# Side-chain swaps in a nanobody against a PilZ domain-containing protein

The target was a PilZ domain-containing protein from Bacillales.

Target sequence: MLYKRTEYFRYTFGEPLEAEFRIFKAEGQSNPGECKMLDLSPGGAKLYSTYDIPVGQRDVRLSLKFTVYNYPLDIYGKVLWKKPFNQGHMYGFEFEEDRKLGELIIGELKLRRRAEADAER

Starting nanobody sequence: EVQLVESGGGLVQPGGSLTLSCAASGFDVRYSTMAWYRQAPGKKRELVAGIASPTLISYMDSVKGRFTISRDNAKNSVYLQMNSLRAEDTAVYYCATESDNIFTSDDVWGQGTLVTVSS

Co-folded model of the target and the binder:
């Protein structure tokens, strides 16, 4: 399957990509917080943030907003782990499964990679 | 196969300097968070310095201003420049990188290089 091949593909940004998260709980949603995306795959991302994001809490859902090339993405998921780094934490963020969203991520990554290769000629 | 090979450890006097090197193979250091840890006898292993990108670098408080982590993408290597060394810096120093699995916080470690700061 085409998507099985790309599920292990991890794209690492030369400079971390700016992203925005929100935390959703039963009583409502947080204000947006800033984070940096270090890498991206169809199934998840590694993030850095100075905000302290909860890990392993039941009924807590996050959204992550970012643009890889042209198409703004808004992806729901959860933080699987965190570890201290600098003045904040590194986070492993797992996306909720969505095949169409995974295809969009792959498409945007291919476009970005092509543009980066052309600029480095 | 991911491999990390540390070198540059040795005996040095207090106030001296030493450069540790970490040669990596099986992956590209440019696209990984690389770190130096140290462990003194009977102590917990501690993060000394980490580099996630040219603009995202971490140091433990006691080494700030004395140690500098850097990487050389052409040589696929990471360095730890250690200046103004103190007896408390005596430890085995390990190079580490995060695993290829974004769903875990596991690291891959080198075998370590001994640094002894002593008169």
């Amino acid at each position: 399957m085409l998507y099985k091949r790309t599920e292990y593909f991890r794209y690492t940004f030369g400079e971390p990509l700016e992203a925005e998260f929100r935390i959703f709980k039963a009583e409502g949603q947080s204000n947006p917080g800033e984070c940096k995306m270090l890498d991206l795959s169809p199934g998840g991302a590694k993030l850095y943030s100075t905000y302290d994001i909860p890990v392993g809490q039941r009924d807590v859902r996050l959204s992550l907003k970012f643009t890889v090339y042209n198409y703004p993405l808004d992806i729901y998921g959860k933080v699987l782990w965190k570890k201290p780094f600098n003045q904040g934490h590194m986070y492993g963020f797992e996306f909720e499964e969505d095949r169409k969203l995974g295809e969009l991520i792959i498409g945007e990554l291919k476009l970005r990679r092509r543009a980066e290769a052309d600029a480095e000629r | 196969e991911v491999q990390l090979v540390e070198s540059g450890g040795g005996l040095v006097q207090p106030g001296g300097s030493l450069t540790l090197s970490c040669a990596a193979s099986g992956f590209d250091v440019r696209y990984s968070t690389m770190a130096w840890y140290r462990q003194a006898p009977g102590k917990k292993r501690e993060l000394v310095a980490g580099i996630a990108s040219p603009t995202l670098i971490s140091y433990m408080d006691s080494v700030k201003g004395r140690f500098t982590i850097s990487r050389d993408n052409a040589k696929n290597s990471v360095y730890l420049q250690m200046n103004s060394l103190r007896a408390e810096d005596t430890a085995v120093y390990y190079c580490a990188t995060e695993s290829d699995n974004i769903f875990t916080s596991d690291d891959v470690w080198g075998q370590g290089t001994l640094v002894t700061v002593s008169s």

All structures were computed, and every effect on binding was estimated from these modelled complexes rather than measured.

## Round 1: A52W+I102K

The double swap A52W+I102K greatly reduced predicted binding. In the parent sequence, Ala52 in CDR2 lay against target Phe85, while Ile102 in CDR3 nestled among target Arg10, Gly44 and Lys46 and made a backbone hydrogen bond to Trp81. The variant could not be placed reliably on the target. Tryptophan may have been too bulky, or lysine repelled by its two basic neighbours, but the effects could not be separated. Neither swap was kept.

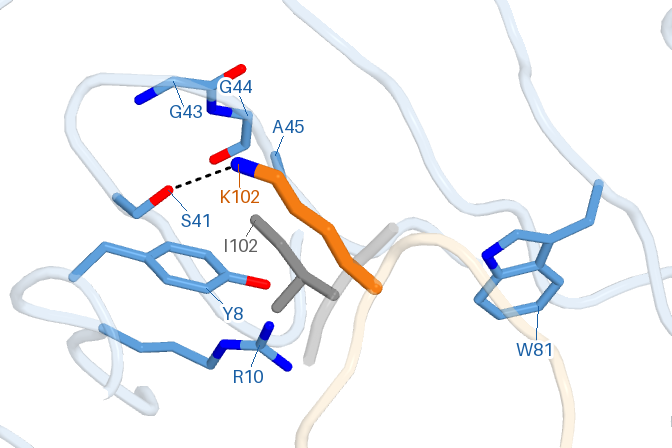
The I102K swap beside target Arg10, Gly44 and Trp81, with the old side chain in gray, the new one in orange and target residues in blue. These views use one predicted model apiece and draw its polar contacts as dashes; the discussion ignores those that don't recur across predictions.

## Round 2: T33I+N101D

T33I+N101D was predicted to be severely damaging and was discarded. Both nanobody residues had made only glancing contacts, Thr33 in CDR1 with target Phe85 and Met90, and Asn101 in CDR3 with target Arg10. One swap removed a hydroxyl group and the other added a negative charge, after which no dependable binding arrangement emerged. Such light contacts did not explain so large a loss.

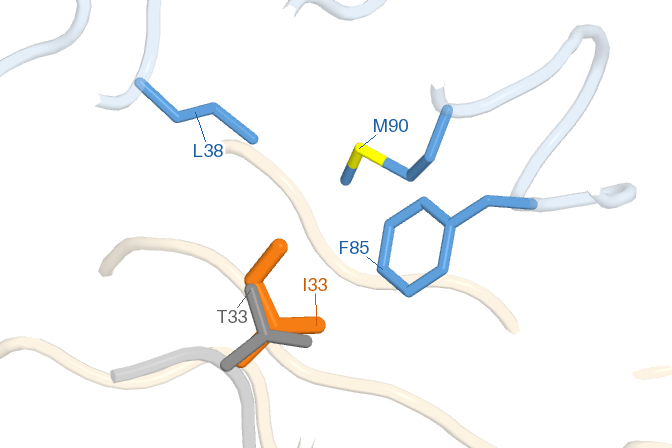
The T33I swap with target Leu38, Phe85 and Met90.

## Round 3: S53G

With S53G alone, the nanobody underperformed in silico by a wide margin. Ser53 in CDR2 had rested on target Pro16, and with glycine the nanobody's position became uncertain. Glycine both removes the side chain and frees the backbone, so the swap may have loosened the loop as well as costing a contact. Serine stayed.

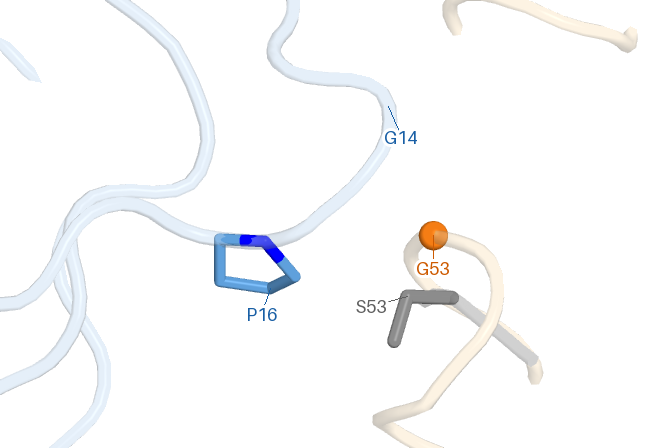
The S53G swap near target Gly14 and Pro16.

## Round 4: F103L

F103L improved predicted binding and became part of the parent sequence. In CDR3, Leu103 lay against target Leu80 and Glu94, just as phenylalanine had. The gains appeared elsewhere: nanobody Thr33 formed a hydrogen bond to target Lys46, Leu56 reached target Leu38, and Ser99 made a backbone hydrogen bond to target Arg10. The smaller, more flexible side chain may have preserved the local packing while letting all three loops settle more favorably.

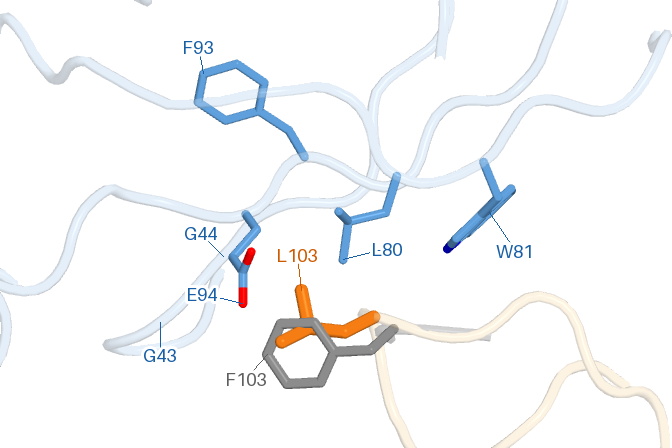
The F103L swap among target Leu80, Trp81, Phe93 and Glu94.

## Round 5: E98D+S105P

Predicted binding was essentially unchanged by E98D+S105P, two swaps in CDR3. Like the glutamate before it, Asp98 formed salt bridges with target Arg10 and Lys46 while sitting near the similarly charged Asp39. It also added a salt bridge and a backbone hydrogen bond to target Arg5. Pro105 preserved serine's contact with target Trp81 and the backbone hydrogen bond to Lys83. The extra contacts brought no net benefit, and the pair was not adopted.

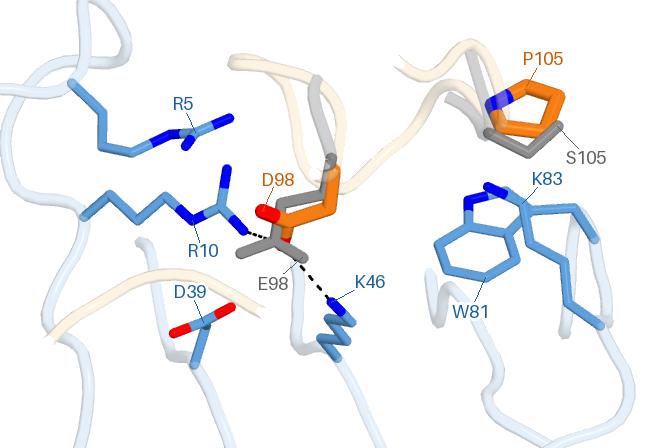
E98D+S105P with target Arg5, Arg10, Asp39, Lys46, Trp81 and Lys83.

## Round 6: L56D

The swap L56D sharply reduced predicted binding. Leu56 in CDR2 had covered a hydrophobic patch formed by target Leu38, Tyr48 and Phe85, whereas the aspartate variant gave no trustworthy complex. A carboxylate is costly to strip of water and gains little from a nonpolar surface, which probably accounted for the loss. Leucine was retained.

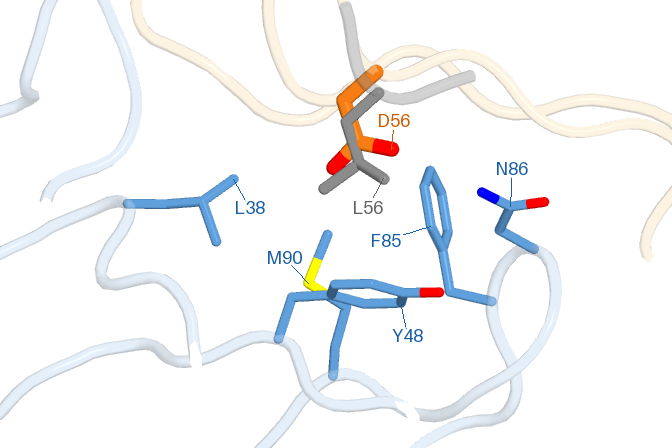
The L56D variant laid onto the earlier design's pose, beside target Leu38, Tyr48 and Phe85.

## Round 7: D100W

The D100W variant heavily underperformed the parent sequence in silico and was dropped. Asp100 in CDR3 had made a backbone hydrogen bond to target Arg10, which tryptophan merely grazed. Nanobody Thr33 also lost its hydrogen bond to target Lys46, and Glu98 its salt bridge to target Arg10. Two apparent benefits did not compensate: Glu98 no longer sat close to target Asp39, and Ile57 gained a backbone hydrogen bond to target Asn86. A bulky, neutral ring seemed a poor substitute for a small acid in these basic surroundings.

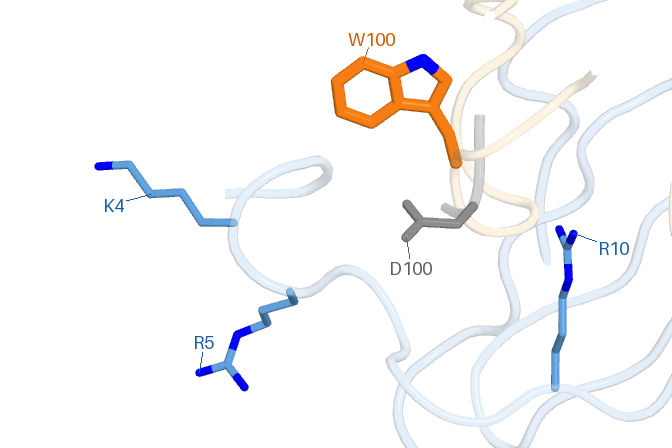
The D100W swap near target Lys4, Arg5 and Arg10.

## Round 8: E98D

On its own, E98D was predicted to be tolerated, with no real gain. Nanobody Asp98 kept the salt bridges to target Arg10 and Lys46 and remained near Asp39. Elsewhere, Leu56 lost touch with target Leu38 and Ile102 lost a backbone hydrogen bond to target Glu7, at little apparent cost. Charge therefore seemed to matter more than side-chain length at position 98. The parent sequence kept glutamate.

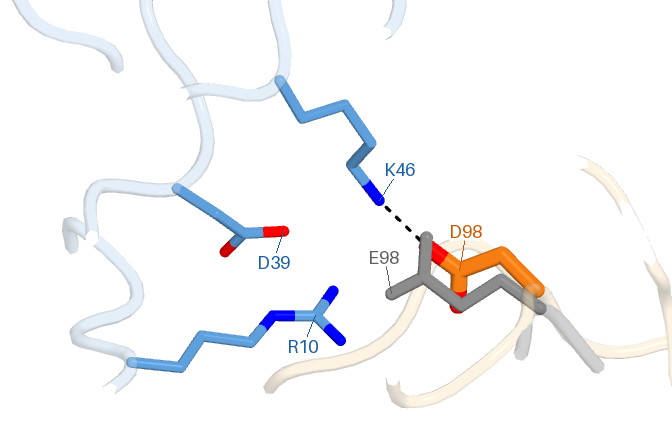
The E98D swap with target Arg10, Asp39 and Lys46.

## Round 9: D107Y

D107Y left predicted binding about the same. Asp107 in CDR3 had formed a salt bridge with target Lys83, and tyrosine leaned against that lysine instead. Nanobody Ile57 gained a backbone hydrogen bond to target Asn86, while Ile102 lost its bond to target Glu7. Lysine offers both a charged tip and a hydrocarbon stem, so ionic pairing and aromatic packing may have been a roughly even trade. The swap was not carried forward.

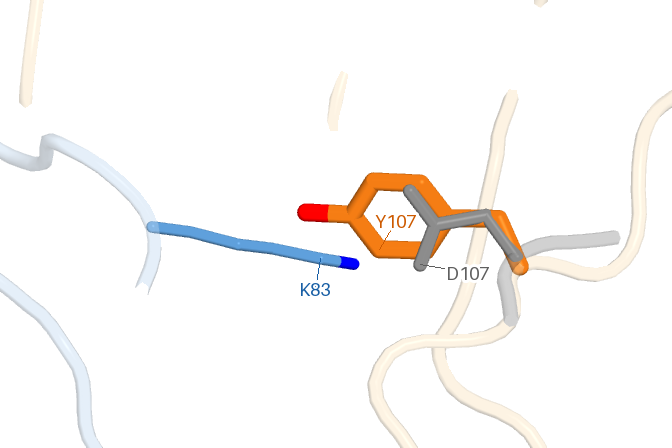
The D107Y swap beside target Lys83.

## Round 10: D100W+S105P

The combination D100W+S105P was predicted to be damaging and was set aside. Nanobody Trp100 lay against target Arg10, and Pro105 against target Trp81 and Lys83, but both positions gave up their backbone hydrogen bonds. Those from Ile102 to target Glu7 and from Thr104 to target Trp81 also disappeared, as did the contact of Leu56 with target Leu38, although Ile57 gained its bond to target Asn86. The penalty was smaller than for D100W alone, suggesting that proline partly offset the tryptophan.

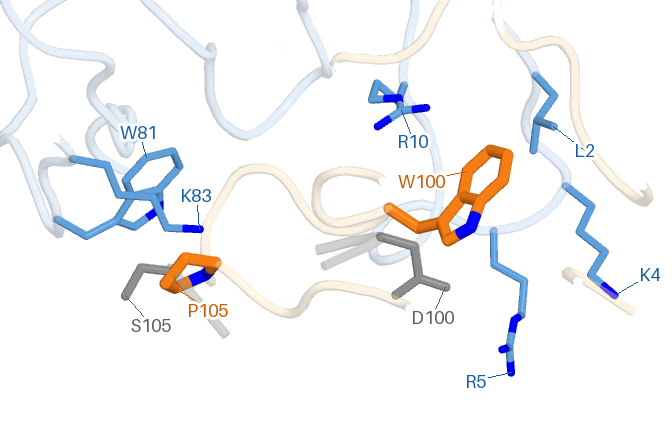
D100W+S105P with target Arg5, Arg10, Trp81 and Lys83.

## Round 11: S105E

Predicted binding was reduced by S105E. Nanobody Ser105 had touched target Trp81 and made a backbone hydrogen bond to Lys83. Glutamate touched both residues, but it lost the hydrogen bond and formed no salt bridge with the lysine. The longer side chain may have disturbed the backbone pairing without putting its charge to use. The parent sequence stayed as it was.

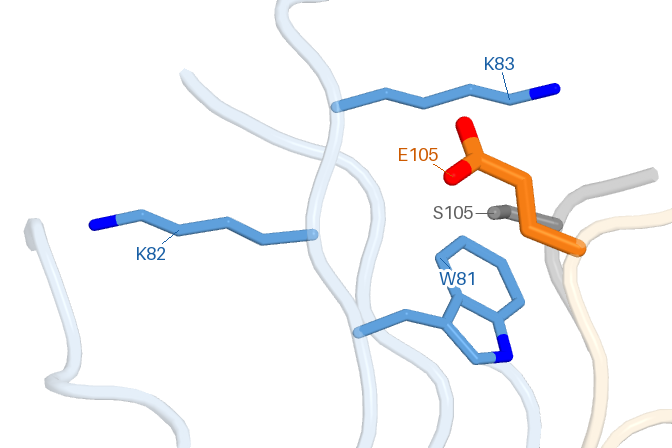
The S105E swap alongside target Trp81, Lys82 and Lys83.

## Round 12: T104S+S105P

T104S+S105P outperformed the parent sequence in silico, and both swaps were carried forward with F103L. Nanobody Pro105 maintained the contact with target Trp81 and the backbone hydrogen bond to Lys83. Ser104 only brushed target Trp81, where threonine had made a backbone hydrogen bond, and Ile102 lost its bond to target Glu7.

These contacts did not explain the improvement. Proline restricts the backbone and may have steadied CDR3 in a shape that suited the smaller serine next to it. Neither swap was tested alone, so the credit belonged to the pair.

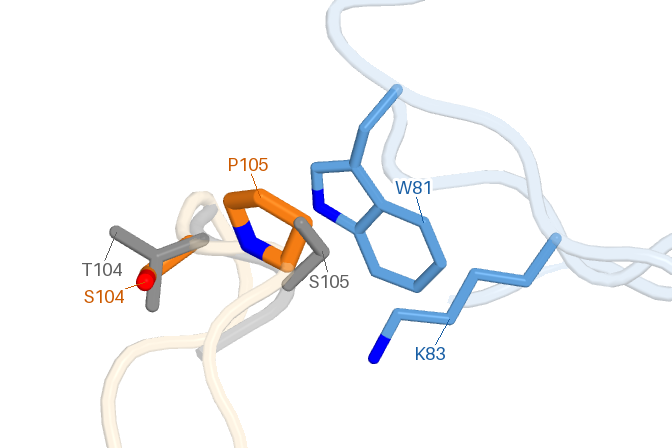
T104S+S105P beside target Trp81 and Lys83.

## Round 13: Y31F+E98K

A large reduction in predicted binding followed Y31F+E98K, and neither swap was kept. Tyr31 in CDR1 had contacted target Met1 and Thr12, with a backbone hydrogen bond to the latter, while nanobody Glu98 had paired with target Arg10 and Lys46. The variant found no convincing orientation. Reversing the charge beside two basic residues was a plausible cause, even with target Asp39 nearby, though losing the tyrosine hydroxyl may have contributed.

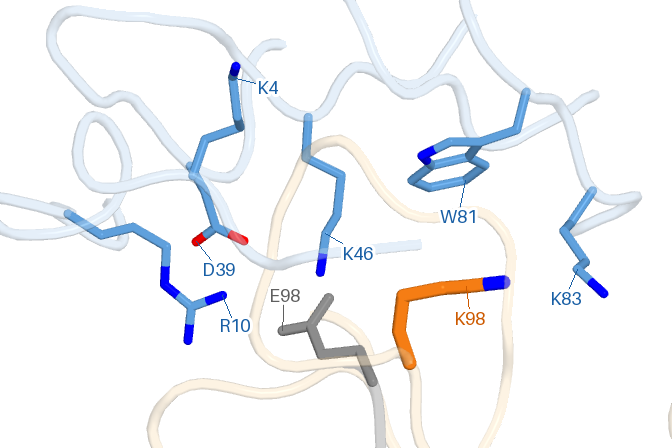
The E98K swap among target Arg10, Asp39 and Lys46.

## Round 14: D100W

Applied to the updated parent sequence, D100W was predicted to be highly damaging. Here nanobody Asp100 had lain against target Arg5 and formed a salt bridge with it. Tryptophan gave up both interactions, but rested on target Arg10 and kept the backbone hydrogen bond there. Leu56 parted from target Leu38 and Ile102 from target Lys46, while Ile57 again bonded to target Asn86.

Because the bond to Arg10 survived, its loss could not explain all three D100W results. A preference for a small, acidic side chain fitted them better, and aspartate remained.

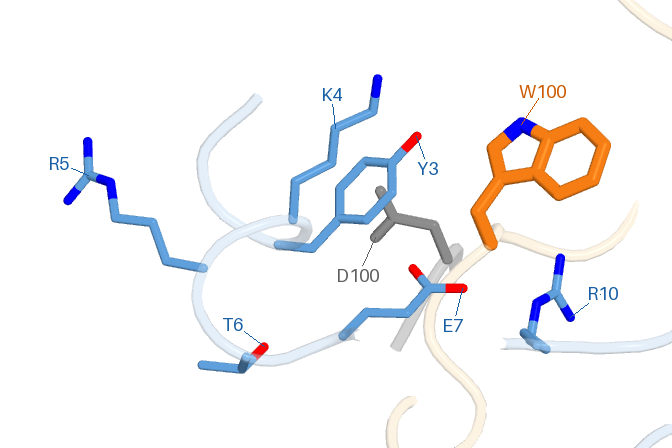
The D100W swap with target Lys4, Arg5, Glu7 and Arg10.

## Round 15: Y31F+L103F

The Y31F+L103F variant underperformed in silico and was not adopted. Nanobody Phe31 kept both interactions with target Thr12 but no longer reached Met1. Phe103 touched target Gly43 and Gly44 as well as Leu80 and Glu94, yet Thr33 lost its hydrogen bond to target Lys46, Leu56 its contact with target Leu38, and Ile102 its contact with target Gly44. This partly reversed round 4 and was consistent with a preference for leucine at 103, although Y31F could have shared the blame.

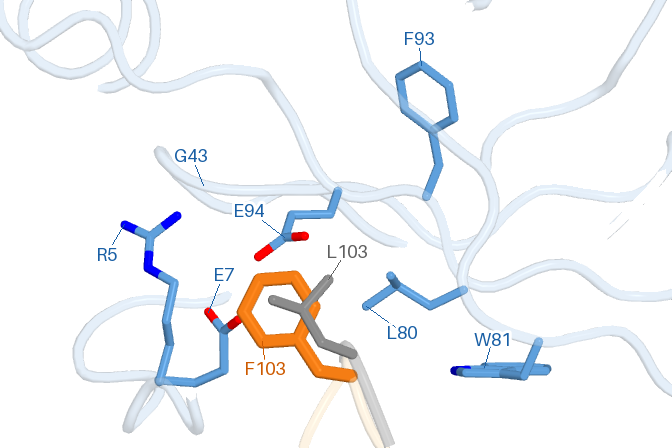
The L103F swap among target Gly43, Leu80, Trp81 and Glu94.

## Round 16: L56Y+S104W

L56Y+S104W drastically reduced predicted binding and was discarded. Nanobody Leu56 had fitted against target Leu38, Tyr48 and Phe85, while Ser104 had only skimmed target Trp81. With both enlarged, the complex could not be modelled with confidence. Either aromatic ring might have crowded the interface, but no reliable contacts were available to show which.

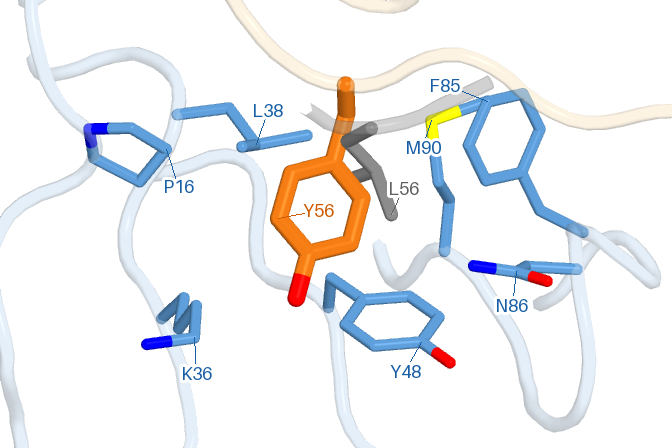
The L56Y swap near target Leu38, Tyr48 and Phe85.

## The final design: F103L+T104S+S105P

The best design was the one from round 12. It far outperformed the starting nanobody in silico, and its interface was predicted with moderate confidence.

Final nanobody sequence: EVQLVESGGGLVQPGGSLTLSCAASGFDVRYSTMAWYRQAPGKKRELVAGIASPTLISYMDSVKGRFTISRDNAKNSVYLQMNSLRAEDTAVYYCATESDNILSPDDVWGQGTLVTVSS

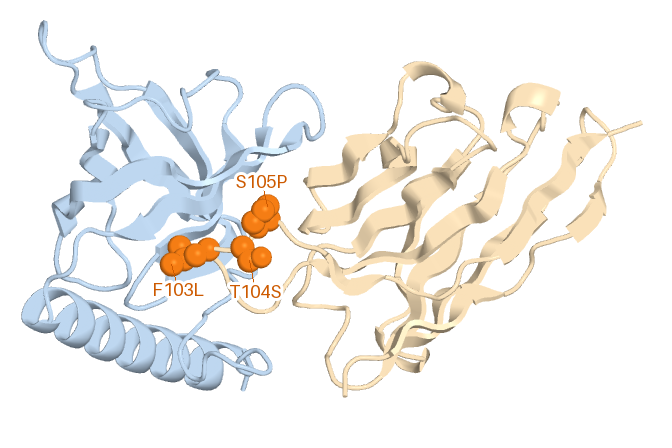
The final complex, with the target in pale blue, the nanobody in pale orange and the F103L+T104S+S105P side chains as orange spheres.

## What the predictions favored

CDR3 carried most of the modelled interface. Its first part favored acidic side chains facing the target's basic ones: glutamate or aspartate at 98 for Arg10 and Lys46, and aspartate at 100 for Arg5. Further along, the predictions favored aliphatic packing, with Ile102 against target Arg10, Asp39 and Gly44 through Lys46, and leucine rather than phenylalanine at 103 against target Leu80 and Glu94. Ser104 and Pro105 were favored together beside target Trp81 and Lys83, while position 107 accepted either aspartate or tyrosine.

In CDR2, Leu56 covered the target's hydrophobic patch of Leu38, Tyr48 and Phe85. The small Ala52 and Ser58 also met that phenylalanine, and Ser58 hydrogen-bonded to the backbone of target Asn86. CDR1 contributed Tyr31 against target Met1 and Thr12, and the polar Thr33 bonded to target Lys46.

Single swaps argued against glycine at 53, aspartate at 56, tryptophan at 100 and glutamate at 105. Lysine at 98 or 102 and large aromatics at 52, 56 or 104 also looked unfavorable, but were seen only in double swaps. Overall, the predictions favored acids beside the target's Arg5, Arg10 and Lys46, and hydrophobic side chains of moderate size on its nonpolar surfaces.